# Mutations in a minibinder against a Clostridium N-acetyltransferase

The target was an N-acetyltransferase from Clostridium, possibly a single domain of it.

Target sequence: MIEVTTQRLKIVPLDIENYRLYIENSNEMEENLGLKITNKIWDENIKGAFQYRFKKVSENKERYLWETLWIVICKEENCEIASLMIKGYPNEMGEVIIGYGTNETFQNKGYMTEAVEGLIKWIFTNPKALSIVADTEKTNIASHRVLEKNGFIKYKESVKTSDEGEVEELVWWRLAR

Starting binder sequence: MEIPLTPEEKRRLFRLVRQLRSEEGYNVVVDYLPDGQFIMHLKRRPGARPSARSGAPDRQVFRYNLEEFRELLRQV

Predicted structure:
């Protein structure tokens, strides 16, 4: 089982079965990983987003580590406090796209900065990974700080429509090997 | 780096992006690049029907410098 370990955290990629359970029965997923049982359930919109990603993992089983959800476990609490996502194997330019989200309860303790640092180190063990790319909403200052503390540099801004038709302003960040 | 548009120009940009989606069925991305250029990508949504007078392709890409982009926005 692959695990990235930091000072306070374990960052664990979900295999296909545990990702399915993460969506459908998170208590059983927590049992499989030896975690504290939280009785967490997801609303339907969040389930839909996870199901979309699960399809990507199922279609790319041999490279699932580069498609799946990586959950961030606080060692002291023995529970998930955040999640990270890698959105594909390094492309022809050597870029790896990542995303992340955190539970509001655990914000402002440096956990996400620490977690992203750990994931960066794992990504760069693959010699095809030459840079890491992420996007943030322009107004999400906490996310900007996480990327800045990890040495990411802003390289463009975008305005786009979301799938729901809302207009979003995004900042794009890159970290070179 | 920030998109160098006034608040009014930004409002027109948001209106343009919404209109292209609602009226023509495009998902729109406007990138502002370090060299000062704007790249506008249009990709028609699956199942969207173009206007009757369009011959407009399902995917379009336009490039503007700042002055060209401001001129575009003045017409919105």
């Amino acid at each position: 089982m692959i695990e990235v370990t930091t000072q306070r955290l374990k960052i664990v990629p979900l295999d296909i079965e545990n990702y399915r359970l993460y969506i459908e029965n998170s208590n059983e997923m927590e049992e499989n990983l030896g975690l504290k049982i939280t009785n967490k359930i997801w609303d339907e919109n969040i389930k839909g987003a996870f199901q979309y990603r699960f399809k990507k993992v199922s279609e790319n089983k041999e490279r699932y580590l580069w498609e799946t959800l990586w959950i961030v476990i606080c060692k002291e609490e023995n529970c998930e406090i955040a999640s990270l996502m890698i959105k594909g194997y390094p492309n022809e330019m050597g870029e790896v796209i990542i995303g992340y989200g955190t539970n509001e309860t655990f914000q402002n303790k440096g956990y996400m900065t620490e977690a992203v640092e750990g994931l960066i180190k794992w990504i760069f063990t693959n010699p095809k990974a030459l840079s890491i790319v992420a996007d943030t909403e322009k107004t999400n200052i906490a996310s900007h700080r996480v990327l800045e503390k990890n040495g990411f540099i802003k390289y463009k801004e975008s305005v786009k429509t979301s799938d729901e038709g809302e207009v979003e302003e995004l900042v794009w960040w890159r970290l070179a090997r | 780096m920030e998109i160098p548009l006034t608040p009014e120009e930004k409002r027109r940009l948001f209106r343009l992006v919404r209109q292209l989606r609602s009226e023509e069925g495009y998902n729109v991305v406007v990138d502002y690049l370090p060299d000062g250029q704007f790249i506008m990508h249009l990709k028609r949504r699956p199942g969207a029907r173009p206007s009757a007078r369009s011959g407009a392709p399902d995917r379009q890409v336009f490039r503007y410098n700042l002055e060209e982009f401001r001129e575009l926005l003045r017409q919105v």

All structures and binding effects described here were computed, not measured.

## Glutamate in place of Asp31

With glutamate in place of Asp31, in its first strand, the binder was predicted to bind more weakly. Aspartate had rested against target Lys156, formed a salt bridge with it and hydrogen-bonded to target Ser158. The longer glutamate kept only the salt bridge, and binder Leu33 also lost contact with Lys156, suggesting that reach mattered as well as charge. The starting design remained the parent sequence.

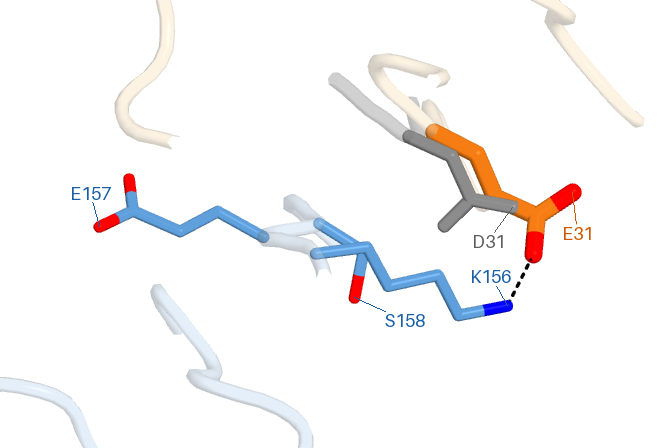
Glutamate (orange) in place of Asp31 (gray), with target Lys156, Glu157 and Ser158 in blue. Here and below, any dashes link polar atoms that lie close in one sampled model; the discussion ignores those that don't recur across predictions.

## Leucine in place of Met1 and tryptophan in place of Val28

Leucine in place of Met1 and tryptophan in place of Val28 together left predicted affinity about the same. The N-terminal leucine lay against target Tyr155 and Lys156, where methionine had only grazed the surface. In the first strand, however, position 28 lost its backbone hydrogen bonds to target Thr161. Gains and losses may have cancelled, and neither mutation was kept.

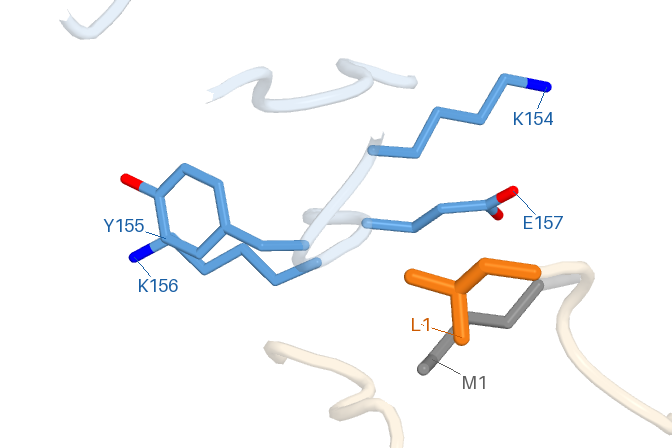
Leucine in place of Met1, with target Lys154 through Glu157.

## Lysine in place of Arg18

The predicted effect of lysine in place of Arg18, in the first helix, was neutral. Both long, positive side chains leaned on target Val167, probably through their aliphatic stems. Arginine stayed.

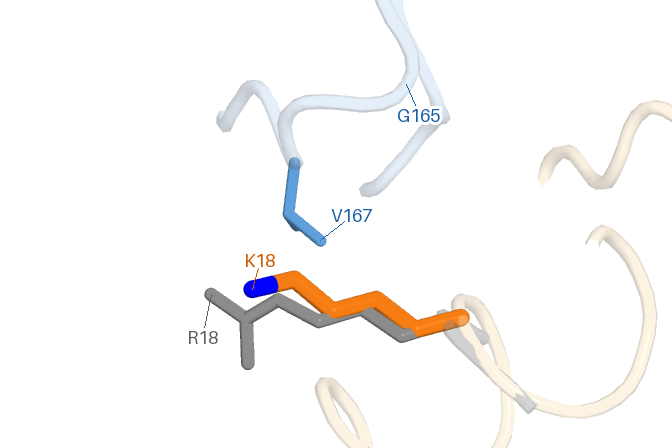
Lysine in place of Arg18, with target Gly165 and Val167.

## Methionine in place of Ile3

Methionine in place of Ile3, in the N-terminal loop, was expected to enhance affinity. It preserved isoleucine's backbone hydrogen bond and packing with target Glu157, and also reached target Ser158 and Val159. The longer, unbranched side chain seemed better able to lie along the target strand. This variant became the parent sequence.

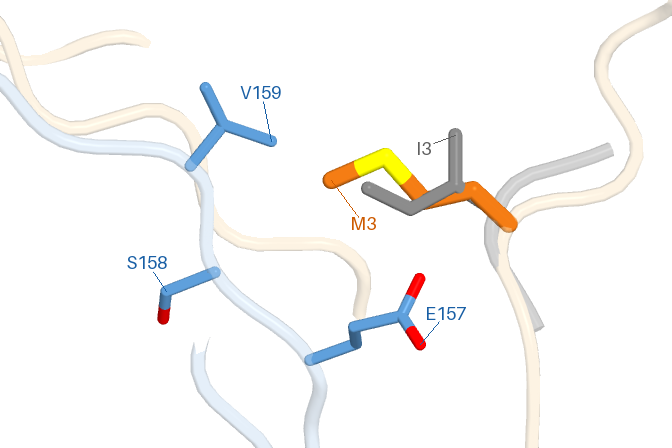
Methionine in place of Ile3, with target Glu157, Ser158 and Val159.

## Arginine in place of Met3 and tryptophan in place of Asp31

A variant with arginine in place of Met3 and tryptophan in place of Asp31 was predicted to bind far more weakly. Arg3 held none of methionine's contacts. Trp31 lay against target Lys156, Ser158 and Trp172, but lacked aspartate's salt bridge and hydrogen bond. Either mutation could have contributed, and both were dropped.

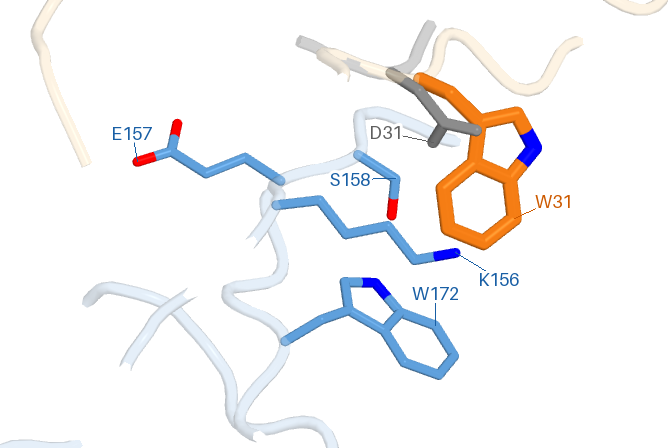
Tryptophan in place of Asp31, with target Lys156, Ser158 and Trp172.

## Arginine in place of Gln19

Arginine in place of Gln19 was expected to leave affinity essentially unchanged. Neither residue made lasting contact with the target from this first-helix position, so the added charge apparently had no partner there. Glutamine was retained.

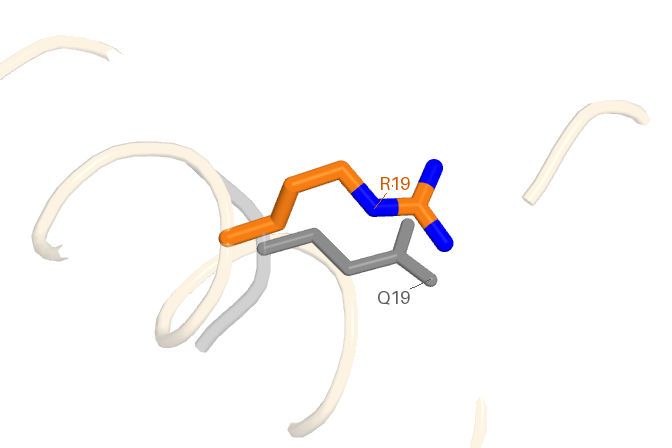
Arginine in place of Gln19, with no target residue near enough to draw.

## Tyrosine in place of Asp31

Tyrosine in place of Asp31 was expected to reduce affinity. The ring touched target Lys156, Ser158 and Trp172, but the salt bridge and hydrogen bond disappeared, as did the contact of binder Leu33 with Lys156. Aromatic packing appeared to be a poor exchange for aspartate's polar interactions, and the variant was set aside.

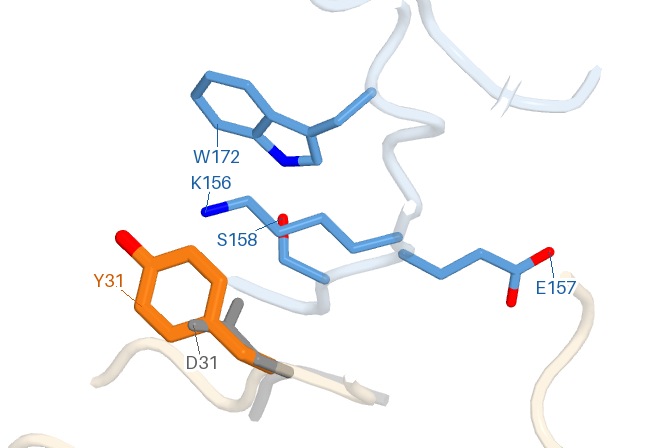
Tyrosine in place of Asp31, with target Lys156, Ser158 and Trp172.

## Serine in place of Arg21

For serine in place of Arg21, in the first helix, the predicted effect was neutral. Arginine had contacted target Thr161 and Gly165 and hydrogen-bonded to the backbone of target Asp163, whereas serine only brushed Thr161. The flexible arginine's contacts therefore seemed to bring little net benefit. The parent sequence was unchanged.

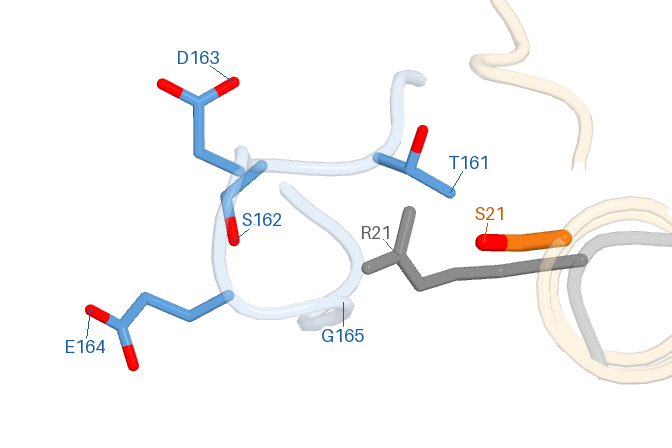
Serine in place of Arg21, with target Thr161 through Gly165.

## Threonine in place of Lys10

The variant with threonine in place of Lys10, in the first helix, was predicted to bind about as tightly as the parent sequence. Lysine had formed a salt bridge with target Glu169 while sitting near the like charge of target Lys138. Threonine engaged neither, so an attraction and a repulsion may have been removed together. Lysine stayed.

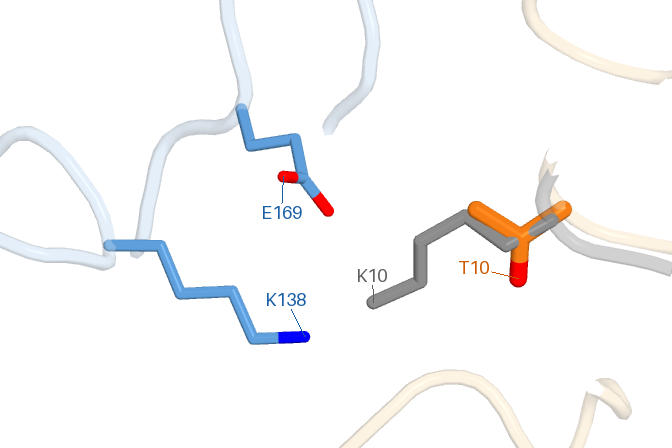
Threonine in place of Lys10, with target Lys138 and Glu169.

## Tyrosine in place of Leu13

Tyrosine in place of Leu13, in the first helix, had a strongly negative predicted effect. Both residues contacted target Val159, but with tyrosine present, binder Met3 lost its backbone hydrogen bond and packing with target Glu157. The larger ring may have pushed the N-terminal loop aside. Leucine was retained.

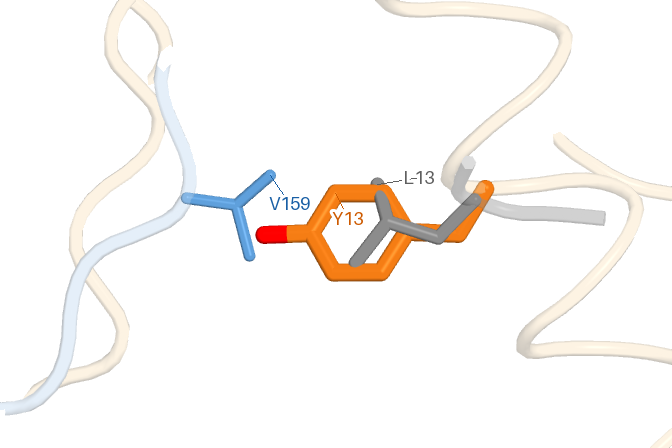
Tyrosine in place of Leu13, with target Val159.

## Glutamine in place of Met40

Glutamine in place of Met40, in the second strand, made little difference to predicted affinity. Neither side chain had a persistent target contact. Binder Val17 gained contacts with target Thr161 and Val167 without evident benefit, and the mutation was not kept.

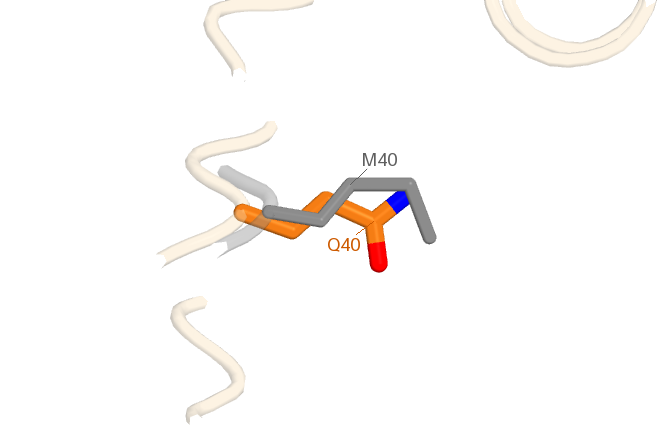
Glutamine in place of Met40, with no target residue near enough to draw.

## Valine in place of Met3 and glutamate in place of Arg18

Valine in place of Met3, combined with glutamate in place of Arg18, was expected to reduce affinity greatly. The short valine still touched target Glu157 but lost the backbone hydrogen bond and the reach to target Ser158 and Val159. Glu18 scarcely met target Val167, on which arginine had rested. Packing thinned at both sites, so the cost could not be assigned to either, and the variant was discarded.

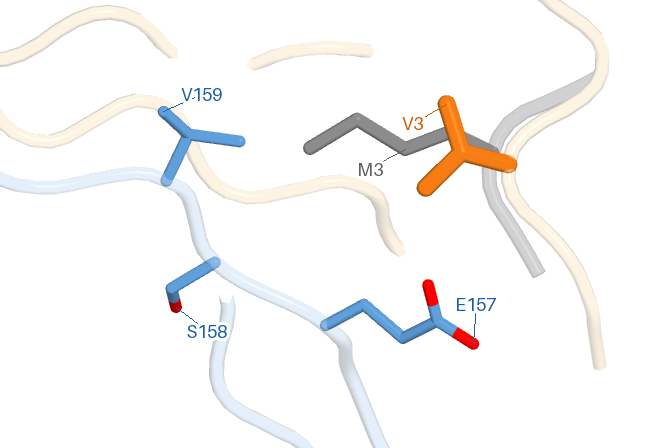
Valine in place of Met3, with target Glu157, Ser158 and Val159.

## Tryptophan in place of Phe14 and glutamate in place of Asp31

With tryptophan in place of Phe14 and glutamate in place of Asp31, the binder was predicted to bind far more weakly. Phe14, in the first helix, had covered target Val159, Val167 and Glu169. The variant could not be placed reliably on the target, leaving its contacts unknown. Tryptophan may have been too bulky, but Glu31 had already been unfavorable alone. Neither was carried forward.

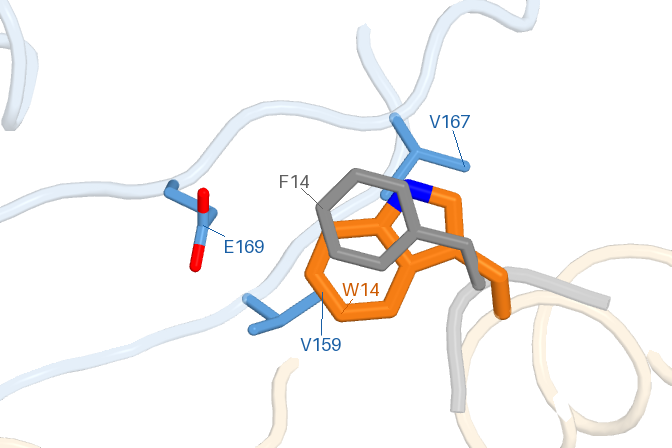
Tryptophan in place of Phe14, with target Val159, Val167 and Glu169.

## Arginine in place of Tyr32

The predicted effect of arginine in place of Tyr32, in the first strand, was strongly negative. Backbone pairing with target Glu157 survived, but binder Glu2, Met3 and Leu33 lost packing against target Lys138, Ser158 and Lys156, respectively. Tyrosine, which was retained, may have helped to hold those binder residues in position.

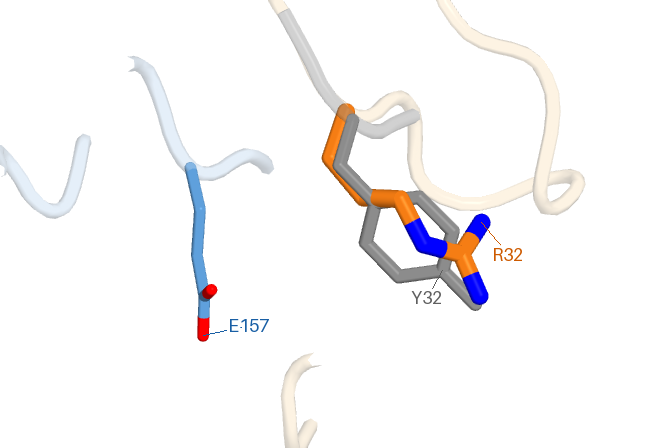
Arginine in place of Tyr32, with target Glu157.

## Phenylalanine in place of Arg21 and glutamate in place of Asp31

Pairing phenylalanine in place of Arg21 with glutamate in place of Asp31 left predicted affinity about level. Phe21 lay against target Thr161, Glu164 and Gly165, without arginine's hydrogen bond. Glu31 again kept only the salt bridge to target Lys156, and binder Leu33 and Pro34 lost their target contacts. Phenylalanine may have offset the cost of glutamate, but it was never tried alone. The parent sequence stood.

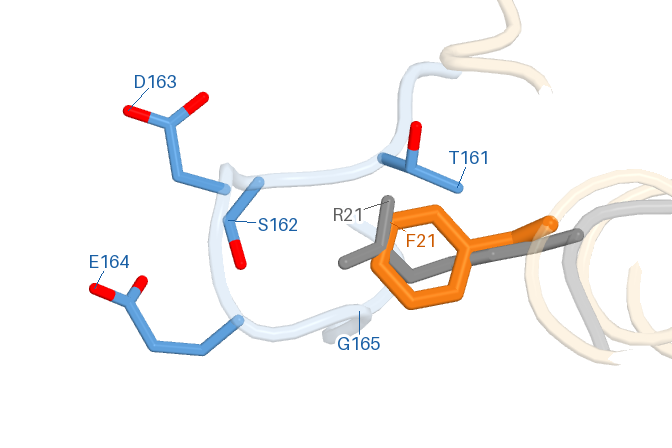
Phenylalanine in place of Arg21, with target Thr161 through Gly165.

## Histidine in place of Tyr32

Histidine in place of Tyr32 was expected to reduce affinity. The backbone hydrogen bond with target Glu157 persisted, while binder Leu33 lost contact with target Lys156. The penalty was milder than with arginine, perhaps because a small aromatic ring could partly fill tyrosine's supporting role. Tyrosine stayed.

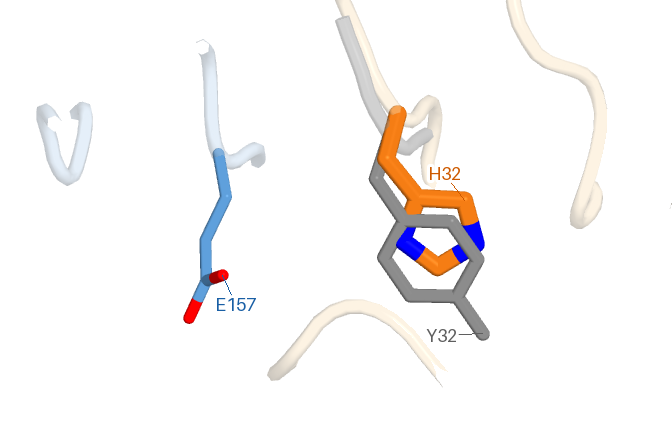
Histidine in place of Tyr32, with target Glu157.

## Alanine in place of Pro7 and histidine in place of Arg21

The variant with alanine in place of Pro7 and histidine in place of Arg21 was predicted to bind more tightly. His21 kept arginine's packing against target Thr161 and Gly165 and its hydrogen bond to the Asp163 backbone, and added bonds to the backbones of target Ser162 and Gly165. A compact polar ring seemed to suit this turn. Position 7 had no lasting target contact with either residue, though alanine may have steadied the first helix. Neither mutation was tested separately, and both entered the parent sequence.

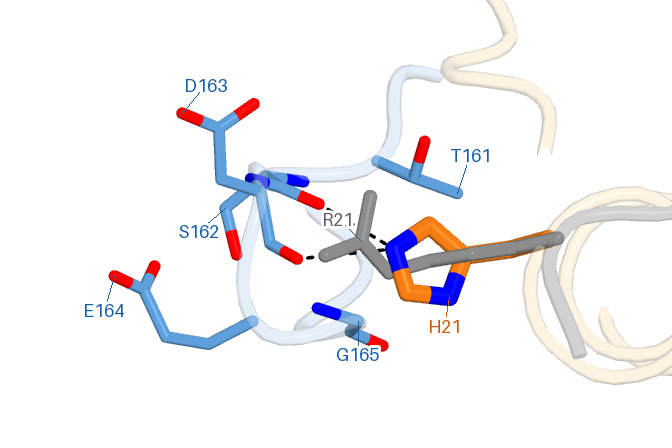
Histidine in place of Arg21, with target Thr161 through Gly165.

## Tyrosine in place of Leu33

For tyrosine in place of Leu33, in the first strand, the predicted effect was positive. Both residues rested against target Lys156, so the contacts alone did not explain the gain. An aromatic face may have offered more surface to the lysine's stem, or a cation–π interaction. The mutation was kept.

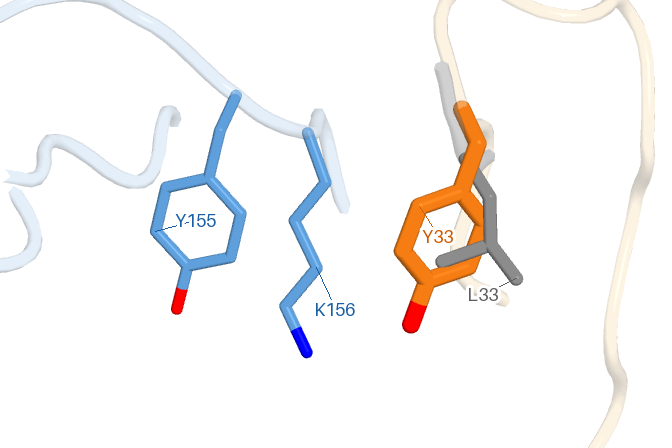
Tyrosine in place of Leu33, with target Tyr155 and Lys156.

## The final design and what the predictions favored

The best design carried Met3, Ala7, His21 and Tyr33. It had a confidently modelled interface and was predicted to bind far more tightly than the starting design.

Final binder sequence: MEMPLTAEEKRRLFRLVRQLHSEEGYNVVVDYYPDGQFIMHLKRRPGARPSARSGAPDRQVFRYNLEEFRELLRQV

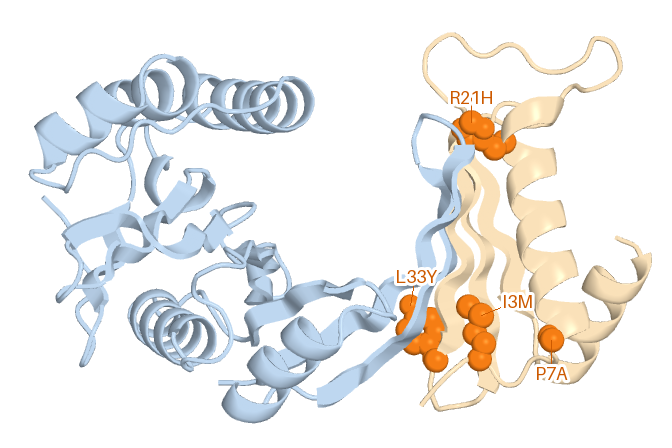
The final complex, with the target pale blue, the binder pale orange and side chains that differ from the start as orange spheres.

The predictions favored a binder that paired the backbones of Val28, Val30 and Tyr32 with target Thr161, Val159 and Glu157. Along that binder strand, they preferred a short acid at 31 for target Lys156 and Ser158, tyrosine at 32, and tyrosine at 33 against Lys156. Hydrophobic Met3, Leu13 and Phe14 gathered around target Val159, with long, flexible methionine the preferred residue at 3. Histidine at 21, hydrogen-bonded to the target turn, was favored in combination with Ala7. Positions 10, 18, 19 and 40 tolerated the single mutations tried.

The predictions argued against longer or aromatic side chains at 31, tyrosine at 13, and arginine or histidine at 32. Arginine or valine at 3, tryptophan at 14 and glutamate at 18 also looked worth avoiding, although each was seen only alongside another mutation.